Fitting a nanobody to Replication protein P

The surface this nanobody covers lies near the start of Replication protein P, where helices and adjoining loops offer hydrophobic side chains mixed with serines and lysines. Every structure and outcome here is a computed prediction, and none comes from an assay.

The target: MNSKLHQAEIIKLLTPYLSLFPHSKVDSLGLVIYAKSLTELSLAQIEVAMLKLIRKVDFFPTVHQIFEEAKNLDELVNEKSLPTAEEAWGEAMEQVRKNHIYKEWQYSCDEVKEAVKLFGITELCSLKSEEVGIARAQFTKFYNSVVKRNEDKILNGQILASLPEKTLKDLKERKQSSLIQVKDILKSLKNKK

The starting nanobody: EVQLQASGGGLVQAGGSLRLSCAASGSVLHIFSNAWYRQSPGKERELVAKSDHLGTTYADSVKGRFTISNDAAKNTVDLQMNSLKPEDTAVYYCNALILADYDDDLAVVDVWGQGTQVTVSS

Residues are numbered sequentially along each chain, without antibody numbering. In each round, a script swaps nanobody residues in the best design so far, the incumbent, and only an improvement is carried forward. Swapped residues always belong to the binder, and the residues they touch belong to the target.

1. Aspartate 105, in CDR3, forms a salt bridge with the target's Lys36. Is binding impaired by changing aspartate 105 to glycine? Yes, it is predicted to be impaired. The variant finds no reliable pose, probably because glycine gives up the charge pair and loosens the loop.

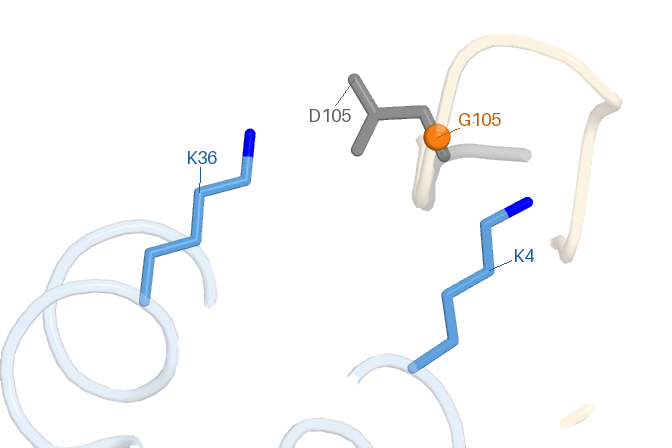
Aspartate 105 to glycine near Lys4 and Lys36, with the old side chain gray, the new orange and target residues blue, as in all close-ups. Only one of the repeated predictions is pictured each time, with dashes for its possible hydrogen bonds; the discussion ignores those that don't recur across predictions.

2. In CDR2, histidine 53 rests against the target's Thr15, Leu18 and Ser19. Does changing histidine 53 to tyrosine make the nanobody bind less well? No, it is predicted to bind better, and becomes the incumbent. Tyrosine touches only Leu18, and the binder's Leu54 leaves Ser19. Contacts alone don't explain the gain, though a larger, less polar ring may suit this patch.

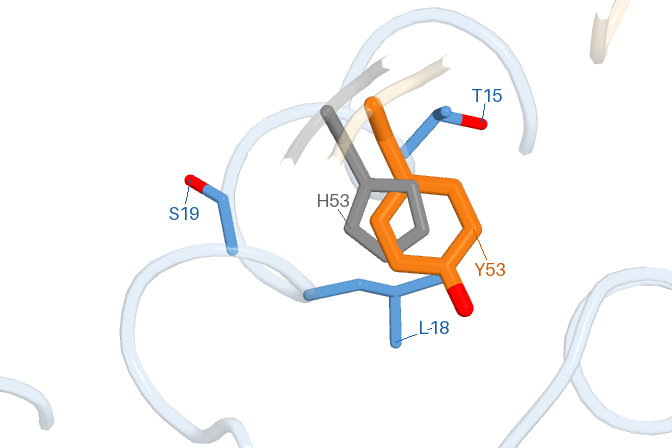
Histidine 53 to tyrosine beside Thr15, Leu18 and Ser19.

3. Histidine 30, in CDR1, lies against the target's Lys12. Is there any benefit from changing histidine 30 to phenylalanine? Yes, a predicted benefit, so the swap stays. The ring covers Lys12 and Thr15, and the binder's Leu54 returns to Ser19. Lysine's hydrocarbon stem and threonine's methyl group plausibly welcome a nonpolar ring.

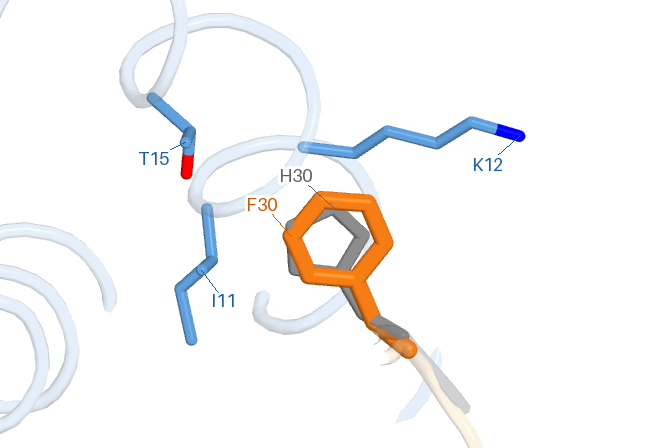
Histidine 30 to phenylalanine beside Ile11, Lys12 and Thr15.

4. Phenylalanine 32 in CDR1 touches the target's Ile11 and Ser28, while leucine 106 in CDR3 touches Lys4 and Val32. Is binding impaired by changing phenylalanine 32 to leucine and leucine 106 to phenylalanine? Yes, severely, in the prediction. No convincing pose emerges. One swap may leave a gap and the other cause crowding, but we cannot separate them.

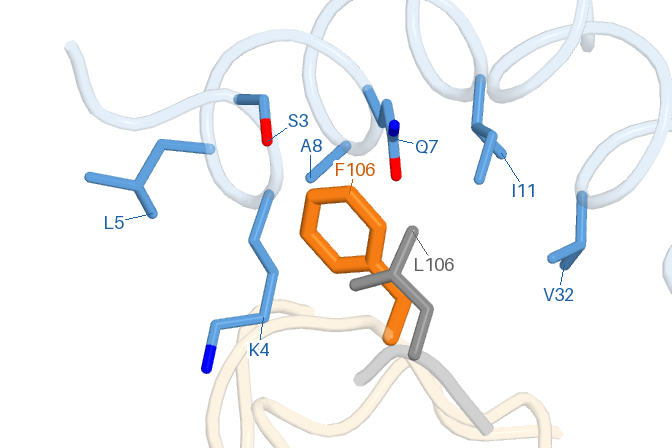
Leucine 106 to phenylalanine, overlaid on the earlier pose near Lys4, Gln7, Ile11 and Val32.

5. Phenylalanine 30 spans the target's Lys12 and Thr15. Does changing phenylalanine 30 to leucine give a poorer binder than the incumbent? Yes, a poorer one is predicted. Leucine keeps Lys12 but misses Thr15. The binder's Asp103 gains a backbone hydrogen bond to Lys4, while its Leu29 and Val108 lose Ala8 and Ser28 respectively. A broad ring seems to matter beyond hydrophobicity alone.

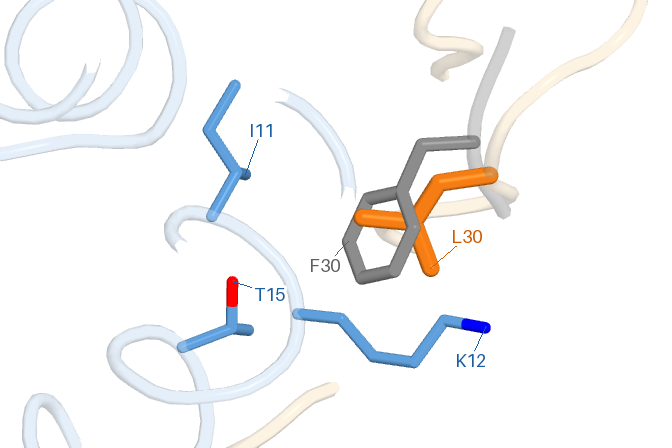
Phenylalanine 30 to leucine beside Ile11, Lys12 and Thr15.

6. In the incumbent, tyrosine 53 now sits on the target's Thr15. Any benefit from changing tyrosine 53 to glycine? None; it is a predicted liability. Glycine merely grazes Ser19, presumably leaving bare the surface the ring covered.

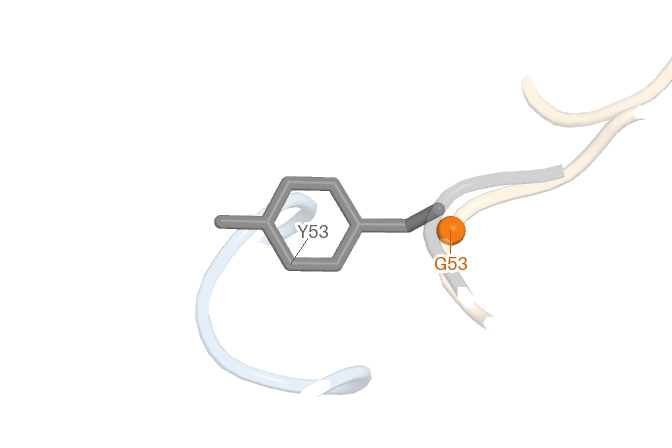
Tyrosine 53 to glycine, with the old binder overlaid on the new pose and no target residue close enough to draw.

7. Leucine 99, in CDR3, nestles against the target's Ala8 and Ile11. Does binding suffer on changing leucine 99 to methionine? Yes, it is predicted to suffer badly. The model cannot place the variant with confidence. Methionine is hydrophobic too, but may be too long for this space.

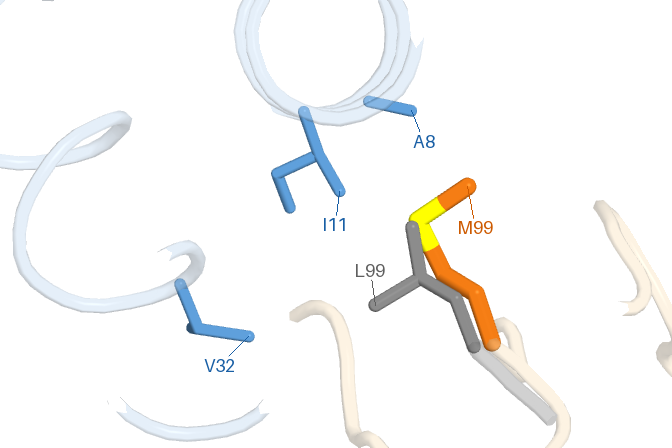
Leucine 99 to methionine, overlaid on the earlier pose near Ala8, Ile11 and Val32.

8. Take the same leucine, still on Ala8 and Ile11. Does the variant changing leucine 99 to alanine bind less well? No, about as well by prediction, so the incumbent stays. Alanine only brushes Ile11. The binder's Phe30 reaches Ile11, its Phe32 reaches Leu31, and its Leu106 trades packing on Lys4 for a backbone hydrogen bond to Lys36, while its Leu29 leaves Ala8. Neighbors can apparently compensate for a shorter side chain here.

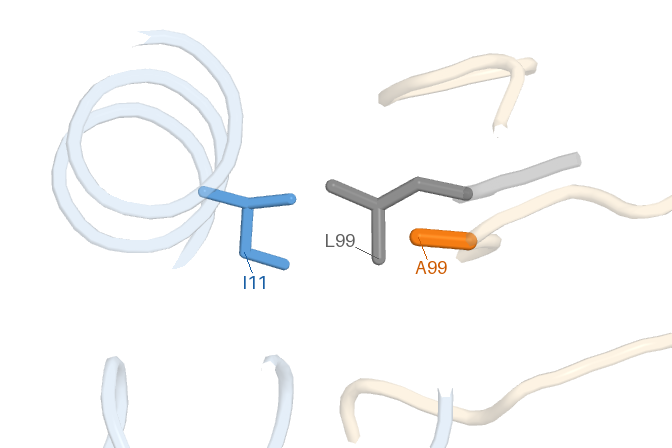
Leucine 99 to alanine near Ile11, with the old binder overlaid on the new pose.

9. Phenylalanine 30 touches the target's Lys12 and Thr15, tyrosine 53 touches Thr15, and leucine 54 touches Ser19. Is anything gained by changing phenylalanine 30 to leucine, tyrosine 53 to phenylalanine and leucine 54 to asparagine? No, the set is a predicted liability. The binder's Phe53 adds Pro16 and its Asn54 keeps Ser19, but its Leu30 again misses Thr15. That swap hurt on its own and may suffice to explain the result.

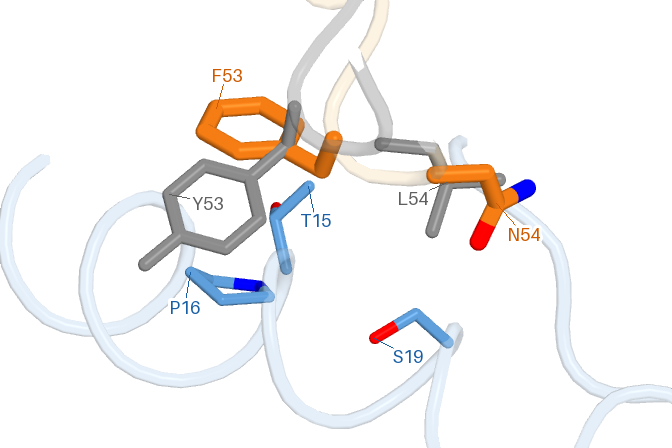
Tyrosine 53 to phenylalanine and leucine 54 to asparagine beside Thr15, Pro16 and Ser19.

10. Valine 108, in CDR3, fits against the target's Ser28 and Leu29. Is binding impaired by changing valine 108 to tyrosine? Yes, the predicted loss is large. Tyrosine keeps Ser28 but trades Leu29 for Val32, and the binder's Phe32 slides from Ile11 to Thr15. The bulky ring probably pushes the interface out of register.

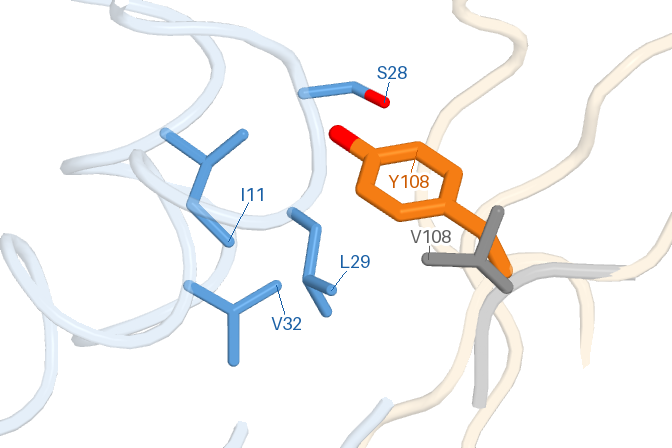
Valine 108 to tyrosine near Ile11, Ser28, Leu29 and Val32, with the old binder overlaid on the new pose.

11. Leucine 54 meets the target's Ser19, aspartate 104 pairs with Lys4, and valine 108 meets Ser28 and Leu29. Does the nanobody bind less well after changing leucine 54 to threonine, aspartate 104 to tyrosine and valine 108 to lysine? Yes, far less well, the model predicts. No dependable pose remains. A lost salt bridge and a charge on a hydrophobic contact are both suspects, neither tested alone.

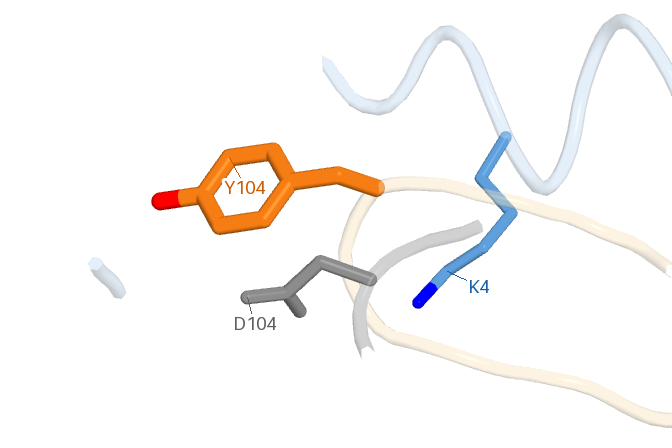
Aspartate 104 to tyrosine, overlaid on the earlier pose near Lys4.

12. Leucine 106 lies between the target's Lys4 and Val32. Any benefit from changing leucine 106 to proline? None; it is a heavy predicted liability. The variant's placement is uncertain. Proline restricts the backbone and lacks an amide hydrogen, so it may distort CDR3.

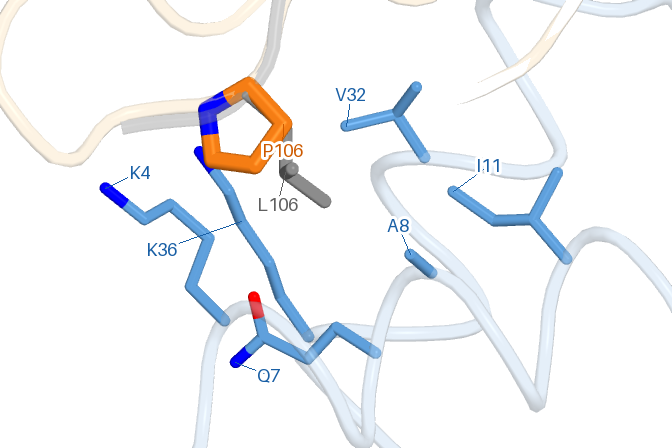
Leucine 106 to proline, overlaid on the earlier pose near Lys4, Gln7, Val32 and Lys36.

13. Return to valine 108, on the target's Ser28 and Leu29. Is binding impaired by changing valine 108 to glycine? Yes, greatly, according to the prediction. Glycine holds no lasting contact. Since tyrosine also fares badly, the site seems to need a compact hydrophobic group.

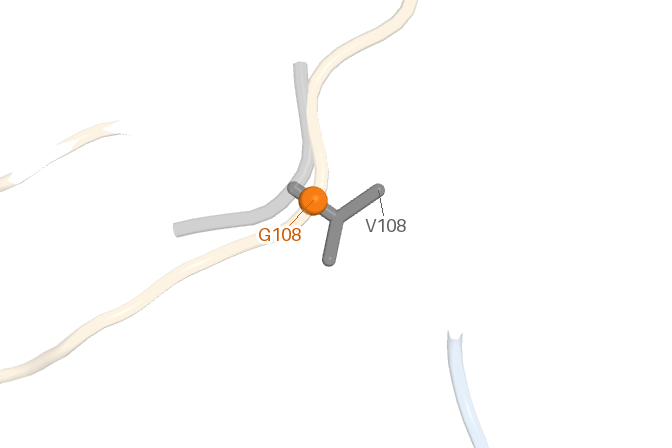
Valine 108 to glycine, with the old binder overlaid on the new pose and no target residue within drawing range.

14. Phenylalanine 30 covers the target's Lys12 and Thr15, leucine 54 touches Ser19, and aspartate 103 in CDR3 has no regular partner. Does changing phenylalanine 30 to tyrosine, leucine 54 to arginine and aspartate 103 to proline give a weaker binder? No, it is predicted to bind about as well, and the incumbent stays. The binder's Tyr30 keeps both contacts, Arg54 settles on nothing, and Pro103 skims Lys4. Its Tyr102 gains a backbone hydrogen bond to Lys4 as Asp101 stops packing there, so gains and losses may cancel.

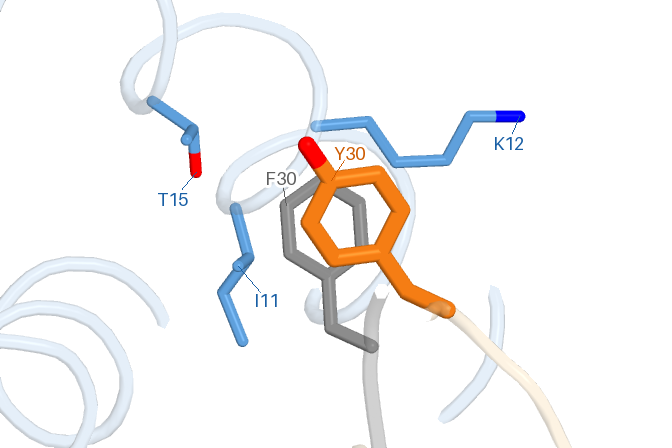
Phenylalanine 30 to tyrosine beside Ile11, Lys12 and Thr15.

15. Tyrosine 53 rests on the target's Thr15, leucine 97 in CDR3 just reaches Ser28, and aspartate 104 pairs with Lys4. Any benefit from changing tyrosine 53 to histidine, leucine 97 to phenylalanine and aspartate 104 to glycine? None; predicted binding falls. The binder's His53 touches Thr15, Leu18 and Ser19, and Phe97 presses on Ser28, but Gly104 cannot form the salt bridge. That loss and the reversal of round 2 could both contribute.

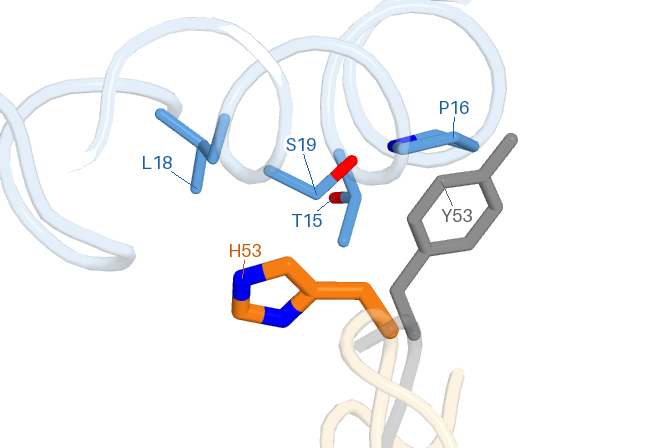
Tyrosine 53 to histidine near Thr15, Pro16, Leu18 and Ser19, with the old binder overlaid on the new pose.

16. Leucine 54 touches the target's Ser19, and aspartate 101 in CDR3 both leans on Lys4 and forms a salt bridge with it. Is binding impaired by changing leucine 54 to arginine and aspartate 101 to tyrosine? Not at all; predicted binding is enhanced, and both swaps stay. The binder's Arg54 has no stable partner, while Tyr101 lies against Met1 and Lys4, and Asp105 picks up a salt bridge to Lys4. Added packing with charge pairing preserved may explain the gain, though neither swap is isolated.

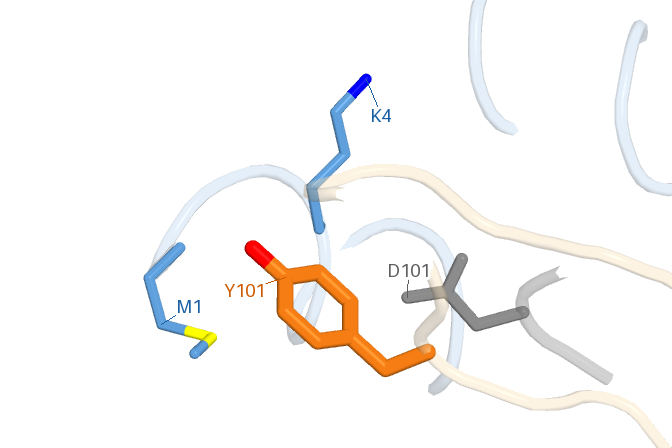
Aspartate 101 to tyrosine beside Met1 and Lys4.

17. Threonine 57 in CDR2 makes no consistent contact, leucine 97 grazes the target's Ser28, and leucine 106 now rests on Gln7. Does the nanobody bind less well after changing threonine 57 to tyrosine, leucine 97 to asparagine and leucine 106 to isoleucine? No, it is predicted to bind better, and becomes the incumbent. The binder's Asn97 hydrogen-bonds to Ser28 and Ile106 meets Lys4, while Tyr57 stays unengaged. Its Arg54 now hydrogen-bonds to the backbone of Ser24 and Val26, and Phe32 reaches Leu31. Contacts with Ala8, Ser19 and Met1 are lost by its Leu29, Tyr53 and Tyr101 respectively. The new hydrogen bonds plausibly outweigh these losses, but the swaps share the credit.

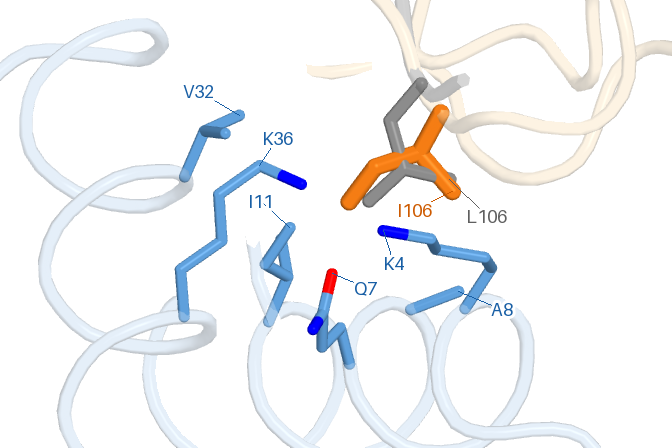
Leucine 106 to isoleucine among Lys4, Gln7, Ala8, Ile11, Val32 and Lys36.

18. Asparagine 97 hydrogen-bonds to the target's Ser28. Any benefit from changing asparagine 97 to serine? None; it is a predicted liability. Serine scarcely reaches Ser28, and the binder's Tyr101 loses a contact with Leu5. Serine is polar too, but probably too short to make the bond.

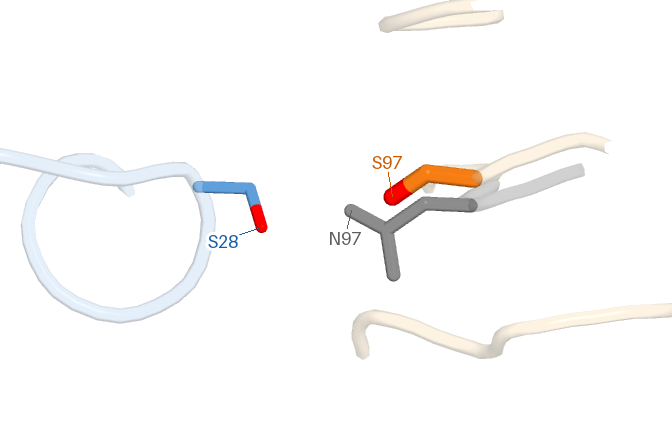
Asparagine 97 to serine beside Ser28.

The best design overall comes from round 17 and carries the swaps of rounds 2, 3, 16 and 17. It is predicted to bind far better than the start, with a confidently modelled interface.

Its sequence: EVQLQASGGGLVQAGGSLRLSCAASGSVLFIFSNAWYRQSPGKERELVAKSDYRGTYYADSVKGRFTISNDAAKNTVDLQMNSLKPEDTAVYYCNANILAYYDDDIAVVDVWGQGTQVTVSS

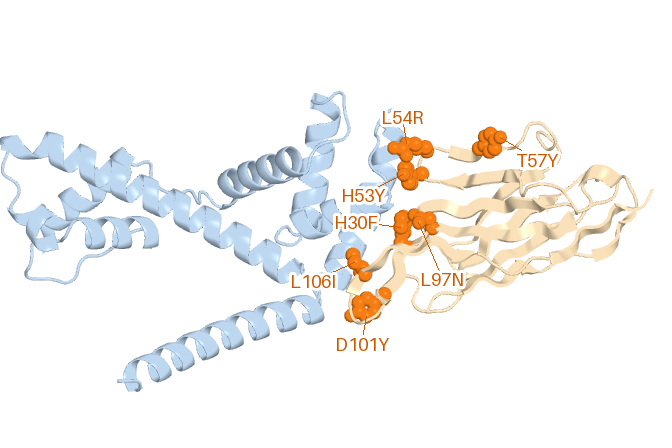
The final complex, with the target pale blue, the binder pale orange and the changed side chains as orange spheres.

So what does this target want? The predictions favor aromatic rings at binder positions 30 and 53, over the target's Lys12 and Thr15. They favor a compact hydrophobic Val108 against the target's Ser28 and Leu29, and leucine, or even alanine, at binder position 99 near Ile11. The binder's Phe32 and Ile106 complete this packing, though neither is tested by a single swap.

Among polar contacts, the predictions favor the binder's Asp105, paired with the target's Lys4 and Lys36, and its Asn97, long enough to reach Ser28. Its Arg54, bonded to the target's loop backbone, and Tyr101, against Asn2 and Leu5, are supported only in combination. The binder changes to avoid, by these predictions, are glycine at 53, 105 or 108, leucine at 30, serine at 97, methionine at 99, proline at 106 and a bulky ring at 108.